# Shaping a minibinder for an Actinophytocola anti-sigma factor antagonist

The target is an anti-sigma factor antagonist from Actinophytocola.

Target sequence: MSSGELLTVRKDLRDEALVVHVAGEVDLATTLSLGEELAGVEHTVSPPARIVVDTTDVTFLASAGLSLLMDLHQRCAGAGVELRVVAGNRVVRRTLDLSGLTPILNVVDDMDAALAPA

Starting binder sequence: NKLSEEEKRKLFKKAVERADEFFKELRELIKENPDLSEEEKEEFLEILQAFFAVFFAVLWKAVGFVDEEELEKILEEVMKEIYKDVKELLNQ

Modelled complex:
Amino acid sequence: MSSGELLTVRKDLRDEALVVHVAGEVDLATTLSLGEELAGVEHTVSPPARIVVDTTDVTFLASAGLSLLMDLHQRCAGAGVELRVVAGNRVVRRTLDLSGLTPILNVVDDMDAALAPA
Amino acid sequence: NKLSEEEKRKLFKKAVERADEFFKELRELIKENPDLSEEEKEEFLEILQAFFAVFFAVLWKAVGFVDEEELEKILEEVMKEIYKDVKELLNQ
């Protein structure tokens, strides 16, 4: 069974944000697909609209996924677009906290916080 | 200070790939262990994931202070020791 069958991505463009819902396992095999889905998203919105990556349904987050989120952060920063990451489950939140990425990625607990005004 | 920022980023990504391949192997050892309950497997996998989150943070900071050959040597040595310890813990 290929790793690609274990990851789904859904994009939801709203007035205040592009929301990217990620579900399943984010590992070395699936990060190529996720990277393709995230390519150029920093150019799909204009400030104050932002990019929101929702990881509520992510069941596993490997180092390649952390690296991908760091890359997205850098691209958003370069484009002047705010990035927020919803860590709606304990496993992902702990992983982000321990990796030191929580303050960098502007991690929030739920979608209401992700869509709240700056 | 020979490495450009782009070269450092490429080195970091190679190291991340190496780490994730190793992490996958350790995850399989835990998942396939017949002596662990499902709850114990979940606990060990959570601990392992936390360990690799910390490893990621350390790796990110280290990439600016070592060259590629030195980093690969350090990773090989650390990974061998972790693998040995995990197998002993799991009685394999």

All structures and binding outcomes here are computed predictions, and none has been measured.

## Facing the target's acidic loop and Met70

Step 1. What does p.Lys24Met + p.Trp60Arg do to the starting binder?

Prediction: The pair is predicted to strengthen binding greatly and becomes the parent sequence, the best design so far. On the binder's first helix, Lys24 had no stable partner, whereas Met24 rests against target Asp27. On its second helix, Arg60 keeps tryptophan's contact with target Met70 and adds Leu101. Binder Arg27 also gains a salt bridge to target Asp27. Both new side chains are long and flexible and may fit the surface better, but their contributions cannot be separated.

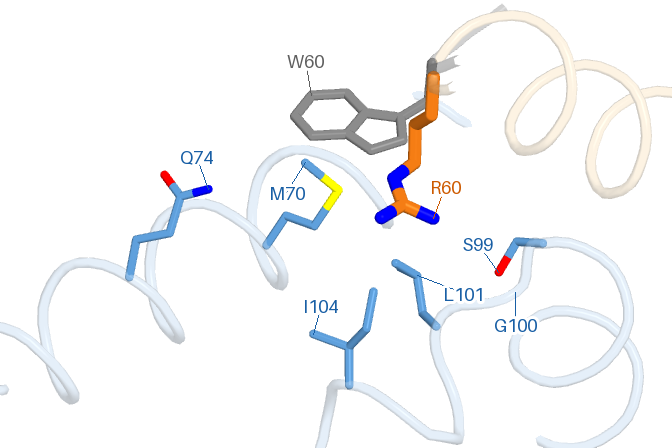
The p.Trp60Arg mutation near target Met70 and Leu101, with the old side chain gray, the new one orange and target residues blue. Throughout, dashed lines are the polar contacts of just the one model drawn; a bond that most other predictions lack is treated as absent in the text.

Step 2. How does p.Phe23Glu + p.Arg27Lys compare with this parent?

Prediction: The calculation favors it, and both mutations carry forward. Binder Phe23 lay against target Phe60; Glu23 instead meets Ala62 and hydrogen-bonds to the backbone and side chain of Ser63. Lys27 preserves arginine's salt bridges to target Glu25 and Asp27 and its contact with Phe60, which binder Leu45 and Leu48 now also reach. Glu23 takes over a backbone bond from binder Asp20, and its carboxylate plausibly suits the exposed NH groups where a target helix begins.

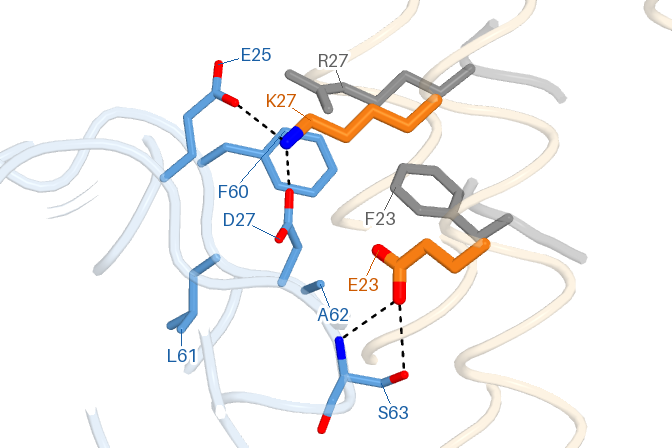
The p.Phe23Glu + p.Arg27Lys mutations with target Glu25, Asp27, Phe60, Ala62 and Ser63.

Step 3. What follows from p.Lys27Pro + p.Arg60Gly?

Prediction: Binding is predicted to weaken, so the parent stays. Pro27 gives up the salt bridges to the target's acidic loop and the contact with Phe60, while Gly60 has no side chain to reach target Met70. Proline and glycine also tend to destabilize helices, so either could be responsible.

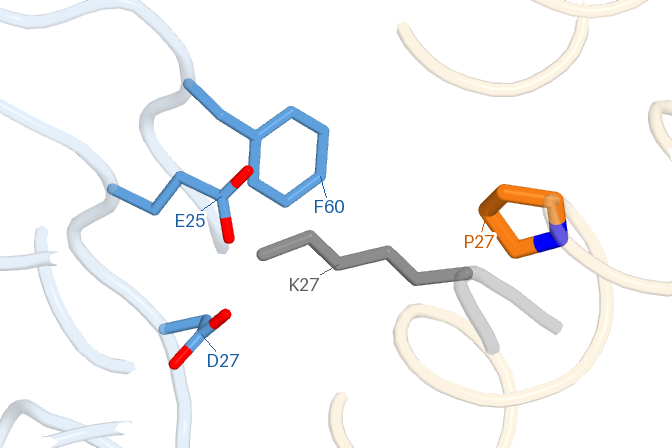
The p.Lys27Pro mutation with target Glu25, Asp27 and Phe60.

## Around target Ser63 and Leu98

Step 4. What is the effect of p.Asp20Ser?

Prediction: This mutation is predicted to strengthen binding and joins the parent sequence. Asp20, on the binder's first helix, touched target Leu28 and hydrogen-bonded to Ser63 and the Ala64 backbone. Serine keeps the Ser63 bond, and binder Glu46 gains a salt bridge to target Arg94. The local contacts shrink, so they do not explain the gain. Removing a negative charge beside binder Glu23 may help.

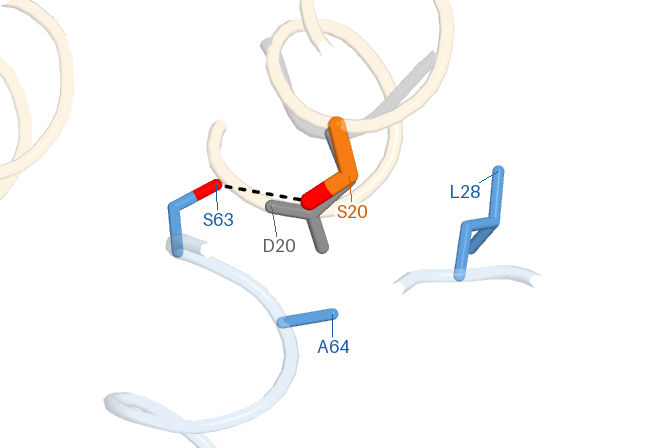
The p.Asp20Ser mutation with target Leu28, Ser63 and Ala64.

Step 5. How does p.Ser20Val + p.Ala53Tyr fare?

Prediction: The pair is strongly disfavored and is dropped. No reliable bound arrangement emerges, so the new contacts are unknown. Valine lacks the hydroxyl that binder Ser20 offers target Ser63. Ala53, on the binder's second helix, nestles against target Thr95, Leu98 and Ser99, where tyrosine may not fit.

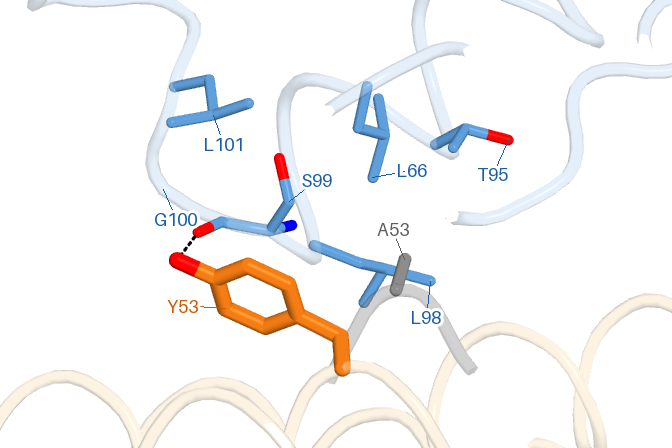
The p.Ala53Tyr mutation with target Leu66, Thr95, Leu98 and Ser99.

## The rim near target Asp71

Step 6. What happens with p.Lys13Ile + p.Leu48Ile?

Prediction: Predicted binding is essentially unchanged, and the parent stays. Ile13, on the binder's first helix, loses lysine's salt bridge to target Asp71. Binder position 48 only grazes target Phe60 with either side chain. The bridge appears dispensable, perhaps because water competes for exposed charges.

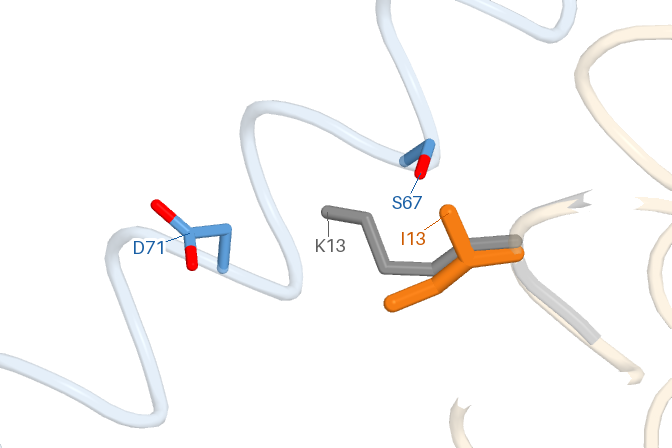
The p.Lys13Ile mutation with target Ser67 and Asp71.

Step 7. What about p.Lys13Asn + p.Lys80Glu?

Prediction: The calculation has no clear preference, so neither mutation is kept. Asn13 also loses the bridge to target Asp71 and only brushes Ser67. Position 80, on the binder's third helix, has no lasting target contact with either charge.

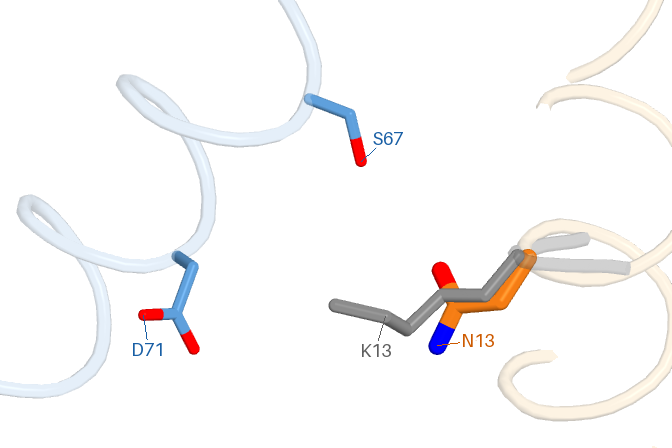
The p.Lys13Asn mutation with target Ser67 and Asp71.

## From target Phe60 to the Arg94 helix

Step 8. What does p.Lys31Ile + p.Gln49Thr change?

Prediction: Modelled binding stays level, and the parent is retained. Binder Ile31 loses lysine's salt bridge to target Glu25. On the binder's second helix, Thr49 still lies against target Phe60 but lacks glutamine's hydrogen bond to the Leu61 backbone. Neither polar contact seems essential.

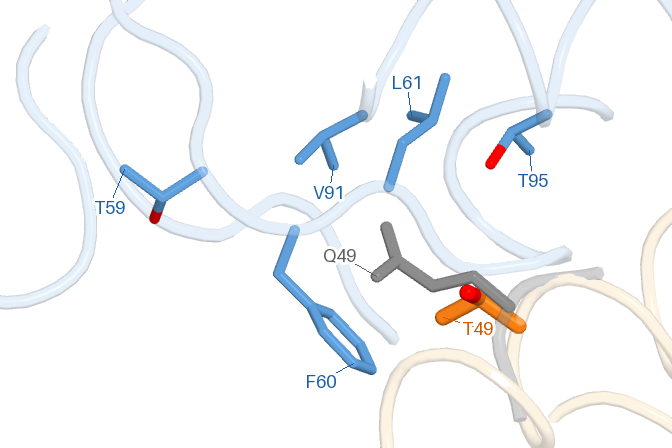
The p.Gln49Thr mutation with target Phe60, Leu61 and Thr95.

Step 9. How does p.Lys31Arg + p.Ala53Tyr compare?

Prediction: The pair is predicted to weaken binding sharply and is discarded. Again the model cannot place the binder with confidence. Arginine retains the charge that binder Lys31 presents to target Glu25, so suspicion falls on Tyr53 crowding target Thr95, Leu98 and Ser99.

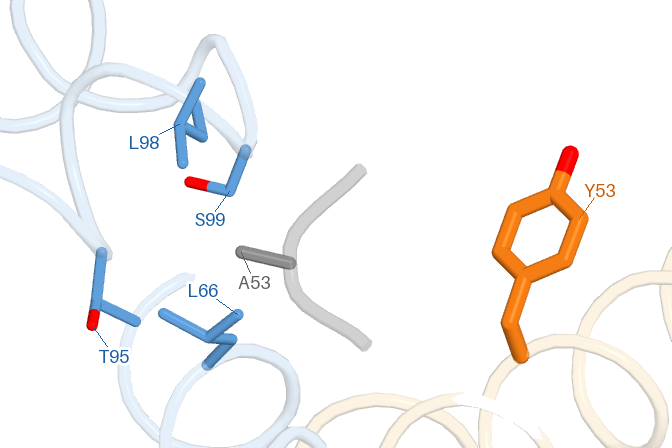
The p.Ala53Tyr mutation, with the variant laid onto the earlier design's pose, beside target Leu66, Thr95, Leu98 and Ser99.

Step 10. What comes of p.Val16Ile + p.Ala53Thr?

Prediction: The calculation disfavors this pair, and the parent stands. Binder Val16 sat against target Ser63, whereas Ile16 only skims Ser63 and Ser67. Thr53 keeps alanine's neighbors and adds target Leu66, but binder Phe56 loses target Met70. Extra bulk at either site may nudge the binder out of its close fit.

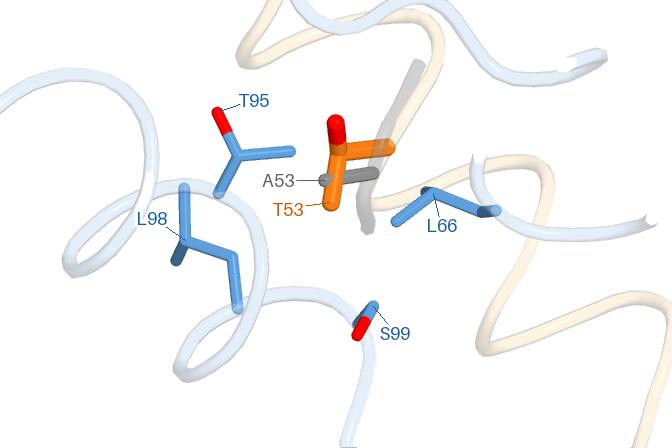
The p.Ala53Thr mutation with target Leu66, Thr95, Leu98 and Ser99.

Step 11. What does p.Gln49Met do?

Prediction: It makes little difference to predicted binding and is not adopted. Methionine keeps the contact with target Phe60 and trades the Leu61 backbone hydrogen bond for packing against Leu61 and Val91. Nonpolar contact may roughly repay the lost bond.

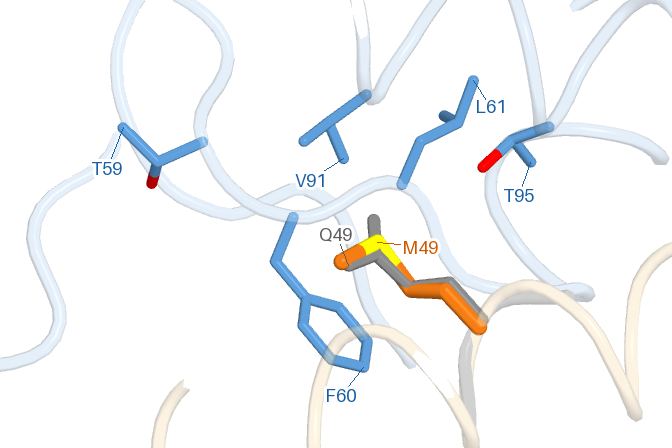
The p.Gln49Met mutation with target Phe60, Leu61 and Val91.

## The target's Ser63 helix and flanking charges

Step 12. How does p.Ser20Asp + p.Phe56Trp fare?

Prediction: The calculation rates it about equal to the parent, which stays. Asp20 regains its contacts with target Leu28 and Ala64. On the binder's second helix, Trp56 keeps phenylalanine's contacts with target Leu66, Ser67, Met70 and Leu101, adds Ser63 and Ser99, and hydrogen-bonds to Ser67. Binder Phe12, Lys13 and Val16 lose contacts, however. Since serine was favored over aspartate in step 4, tryptophan may be offsetting a cost, but it is not tested alone.

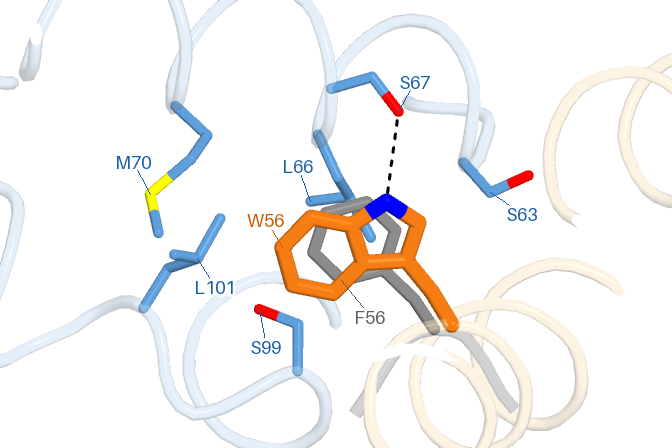
The p.Phe56Trp mutation with target Ser63, Leu66, Ser67, Met70, Ser99 and Leu101.

Step 13. What is the effect of p.Lys31Arg alone?

Prediction: Computed binding holds steady, and lysine is retained. Arginine forms the same salt bridge to target Glu25, although binder Glu46 loses its bridge to target Arg94. This neutral result points to Tyr53 as the main liability in step 9.

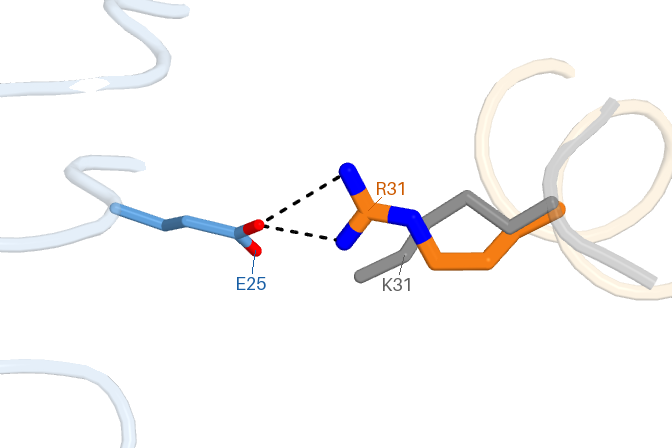
The p.Lys31Arg mutation with target Glu25.

Step 14. What follows from p.Glu46Arg + p.Ala53Val?

Prediction: A large loss of binding is predicted, and both mutations are dropped. Glu46, on the binder's second helix, formed salt bridges with target Arg90 and Arg94 and touched Val91. Arg46 holds none of these and is probably repelled by the target's arginines. Val53 keeps alanine's neighbors, but binder Val54 loses target Leu98. Charge reversal and crowding could both contribute.

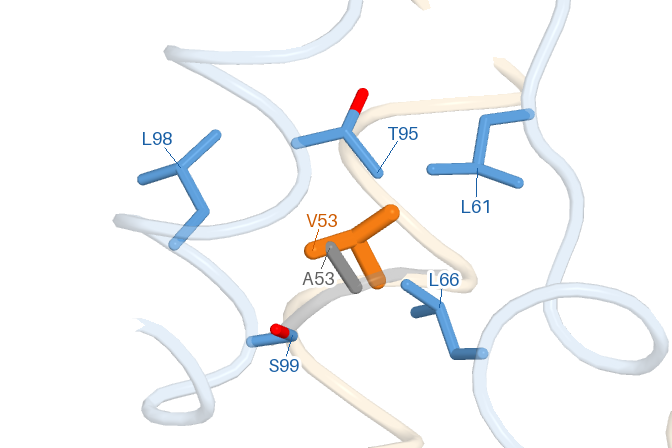
The p.Ala53Val mutation with target Thr95, Leu98 and Ser99.

Step 15. What happens with p.Ser20Val + p.Lys27Gln?

Prediction: The calculation strongly disfavors the pair and finds no trustworthy binding geometry, so the parent remains. Val20 cannot make serine's hydrogen bond to target Ser63, and Gln27 lacks the charge to pair with target Glu25 and Asp27. Both designs containing Val20 fare badly, but each carries another suspect mutation.

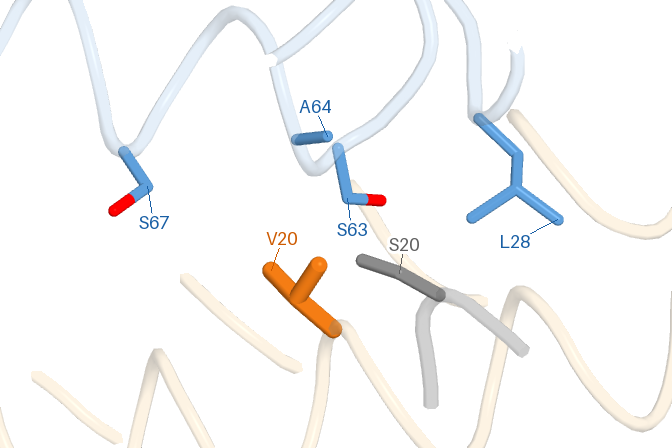
The p.Ser20Val mutation with target Leu28, Ser63 and Ala64.

## Near target Phe60, Leu28 and Arg94

Step 16. What does p.Arg9Asn + p.Gln49Phe do?

Prediction: This pair is predicted to weaken binding and is set aside. Binder position 9 makes only a glancing contact with target Gln74, before and after. Phe49 touches target Phe60 and Ala62 but loses the Leu61 backbone bond, while binder Leu45 and Glu46 lose target Phe60 and Val91, respectively. Threonine and methionine were tolerated without that bond, so the rigid ring displacing its neighbors is a likelier cause, though Asn9 is not ruled out.

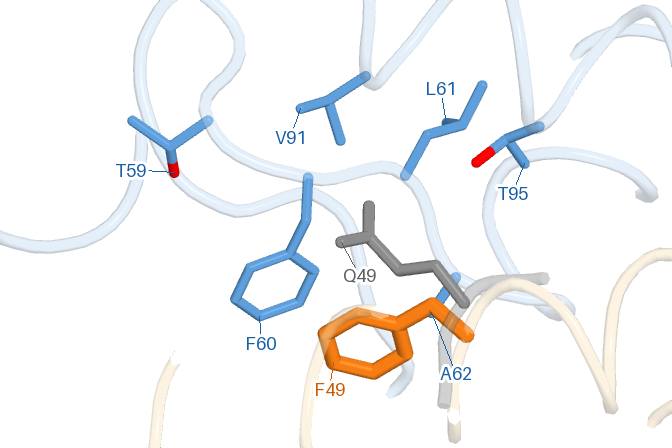
The p.Gln49Phe mutation with target Phe60, Leu61, Ala62 and Val91.

Step 17. How does p.Glu21Lys + p.Ala50Gln compare?

Prediction: Favored by the calculation, this pair becomes the parent sequence. Binder Lys21 rests on target Leu28, as glutamate did, and its positive charge may better suit the nearby acidic loop. Binder Ala50 scarcely reached target Arg94 and Leu98, while the longer glutamine lies against both. The gain comes despite binder Glu46 losing its bridge to Arg94, and cannot be assigned to either mutation alone.

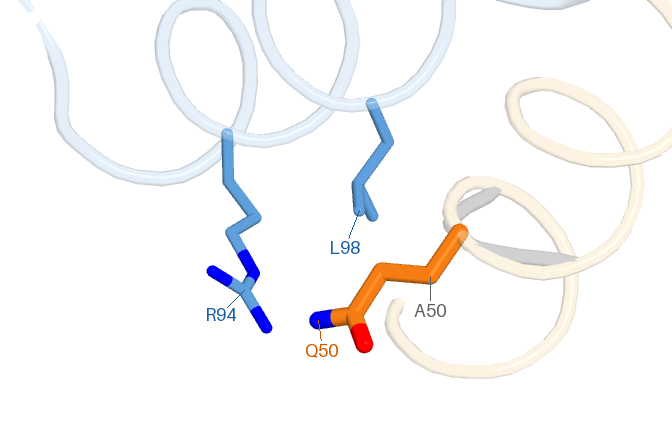
The p.Ala50Gln mutation with target Arg94 and Leu98.

## The whole interface

The best design overall comes from step 17 and is predicted to bind far more strongly than the starting binder, with a confidently modelled interface. It carries p.Asp20Ser + p.Glu21Lys + p.Phe23Glu + p.Lys24Met + p.Arg27Lys + p.Ala50Gln + p.Trp60Arg.

Final binder sequence: NKLSEEEKRKLFKKAVERASKFEMELKELIKENPDLSEEEKEEFLEILQQFFAVFFAVLRKAVGFVDEEELEKILEEVMKEIYKDVKELLNQ

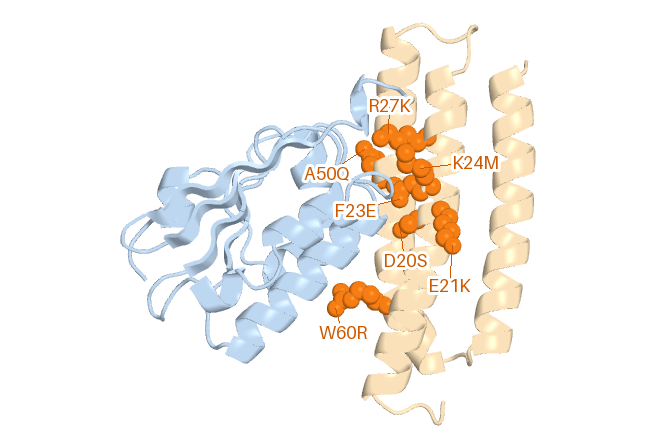
The final complex, with the target pale blue, the binder pale orange and side chains that differ from the start shown as orange spheres.

## What the predictions favor

On the binder's first helix, the predictions favor a small polar Ser20 and a hydrogen-bonding Glu23 facing target Ser63. The target's Glu25 to Leu28 loop is best met by a positive charge at binder position 27, with the long side chains of Lys21 and Met24 alongside.

On the second helix, they favor tiny Ala53 against target Thr95, Leu98 and Ser99, and an aromatic residue at 56 against Leu66, Met70 and Leu101. Acidic Glu46 faces target Arg90, Gln50 reaches Arg94 and Leu98, and Arg60 lies along Met70. Most of these preferences come from paired mutations, so individual contributions remain uncertain.

The calculation tolerates losing the salt bridge at binder position 13 or 31, and accepts threonine or methionine at 49. It argues most consistently against enlarging Ala53, as every such design is disfavored. With less certainty, it also warns against valine at 20, removing the charge at 27, reversing the charge at 46, phenylalanine at 49, and proline or glycine within the contacting helices.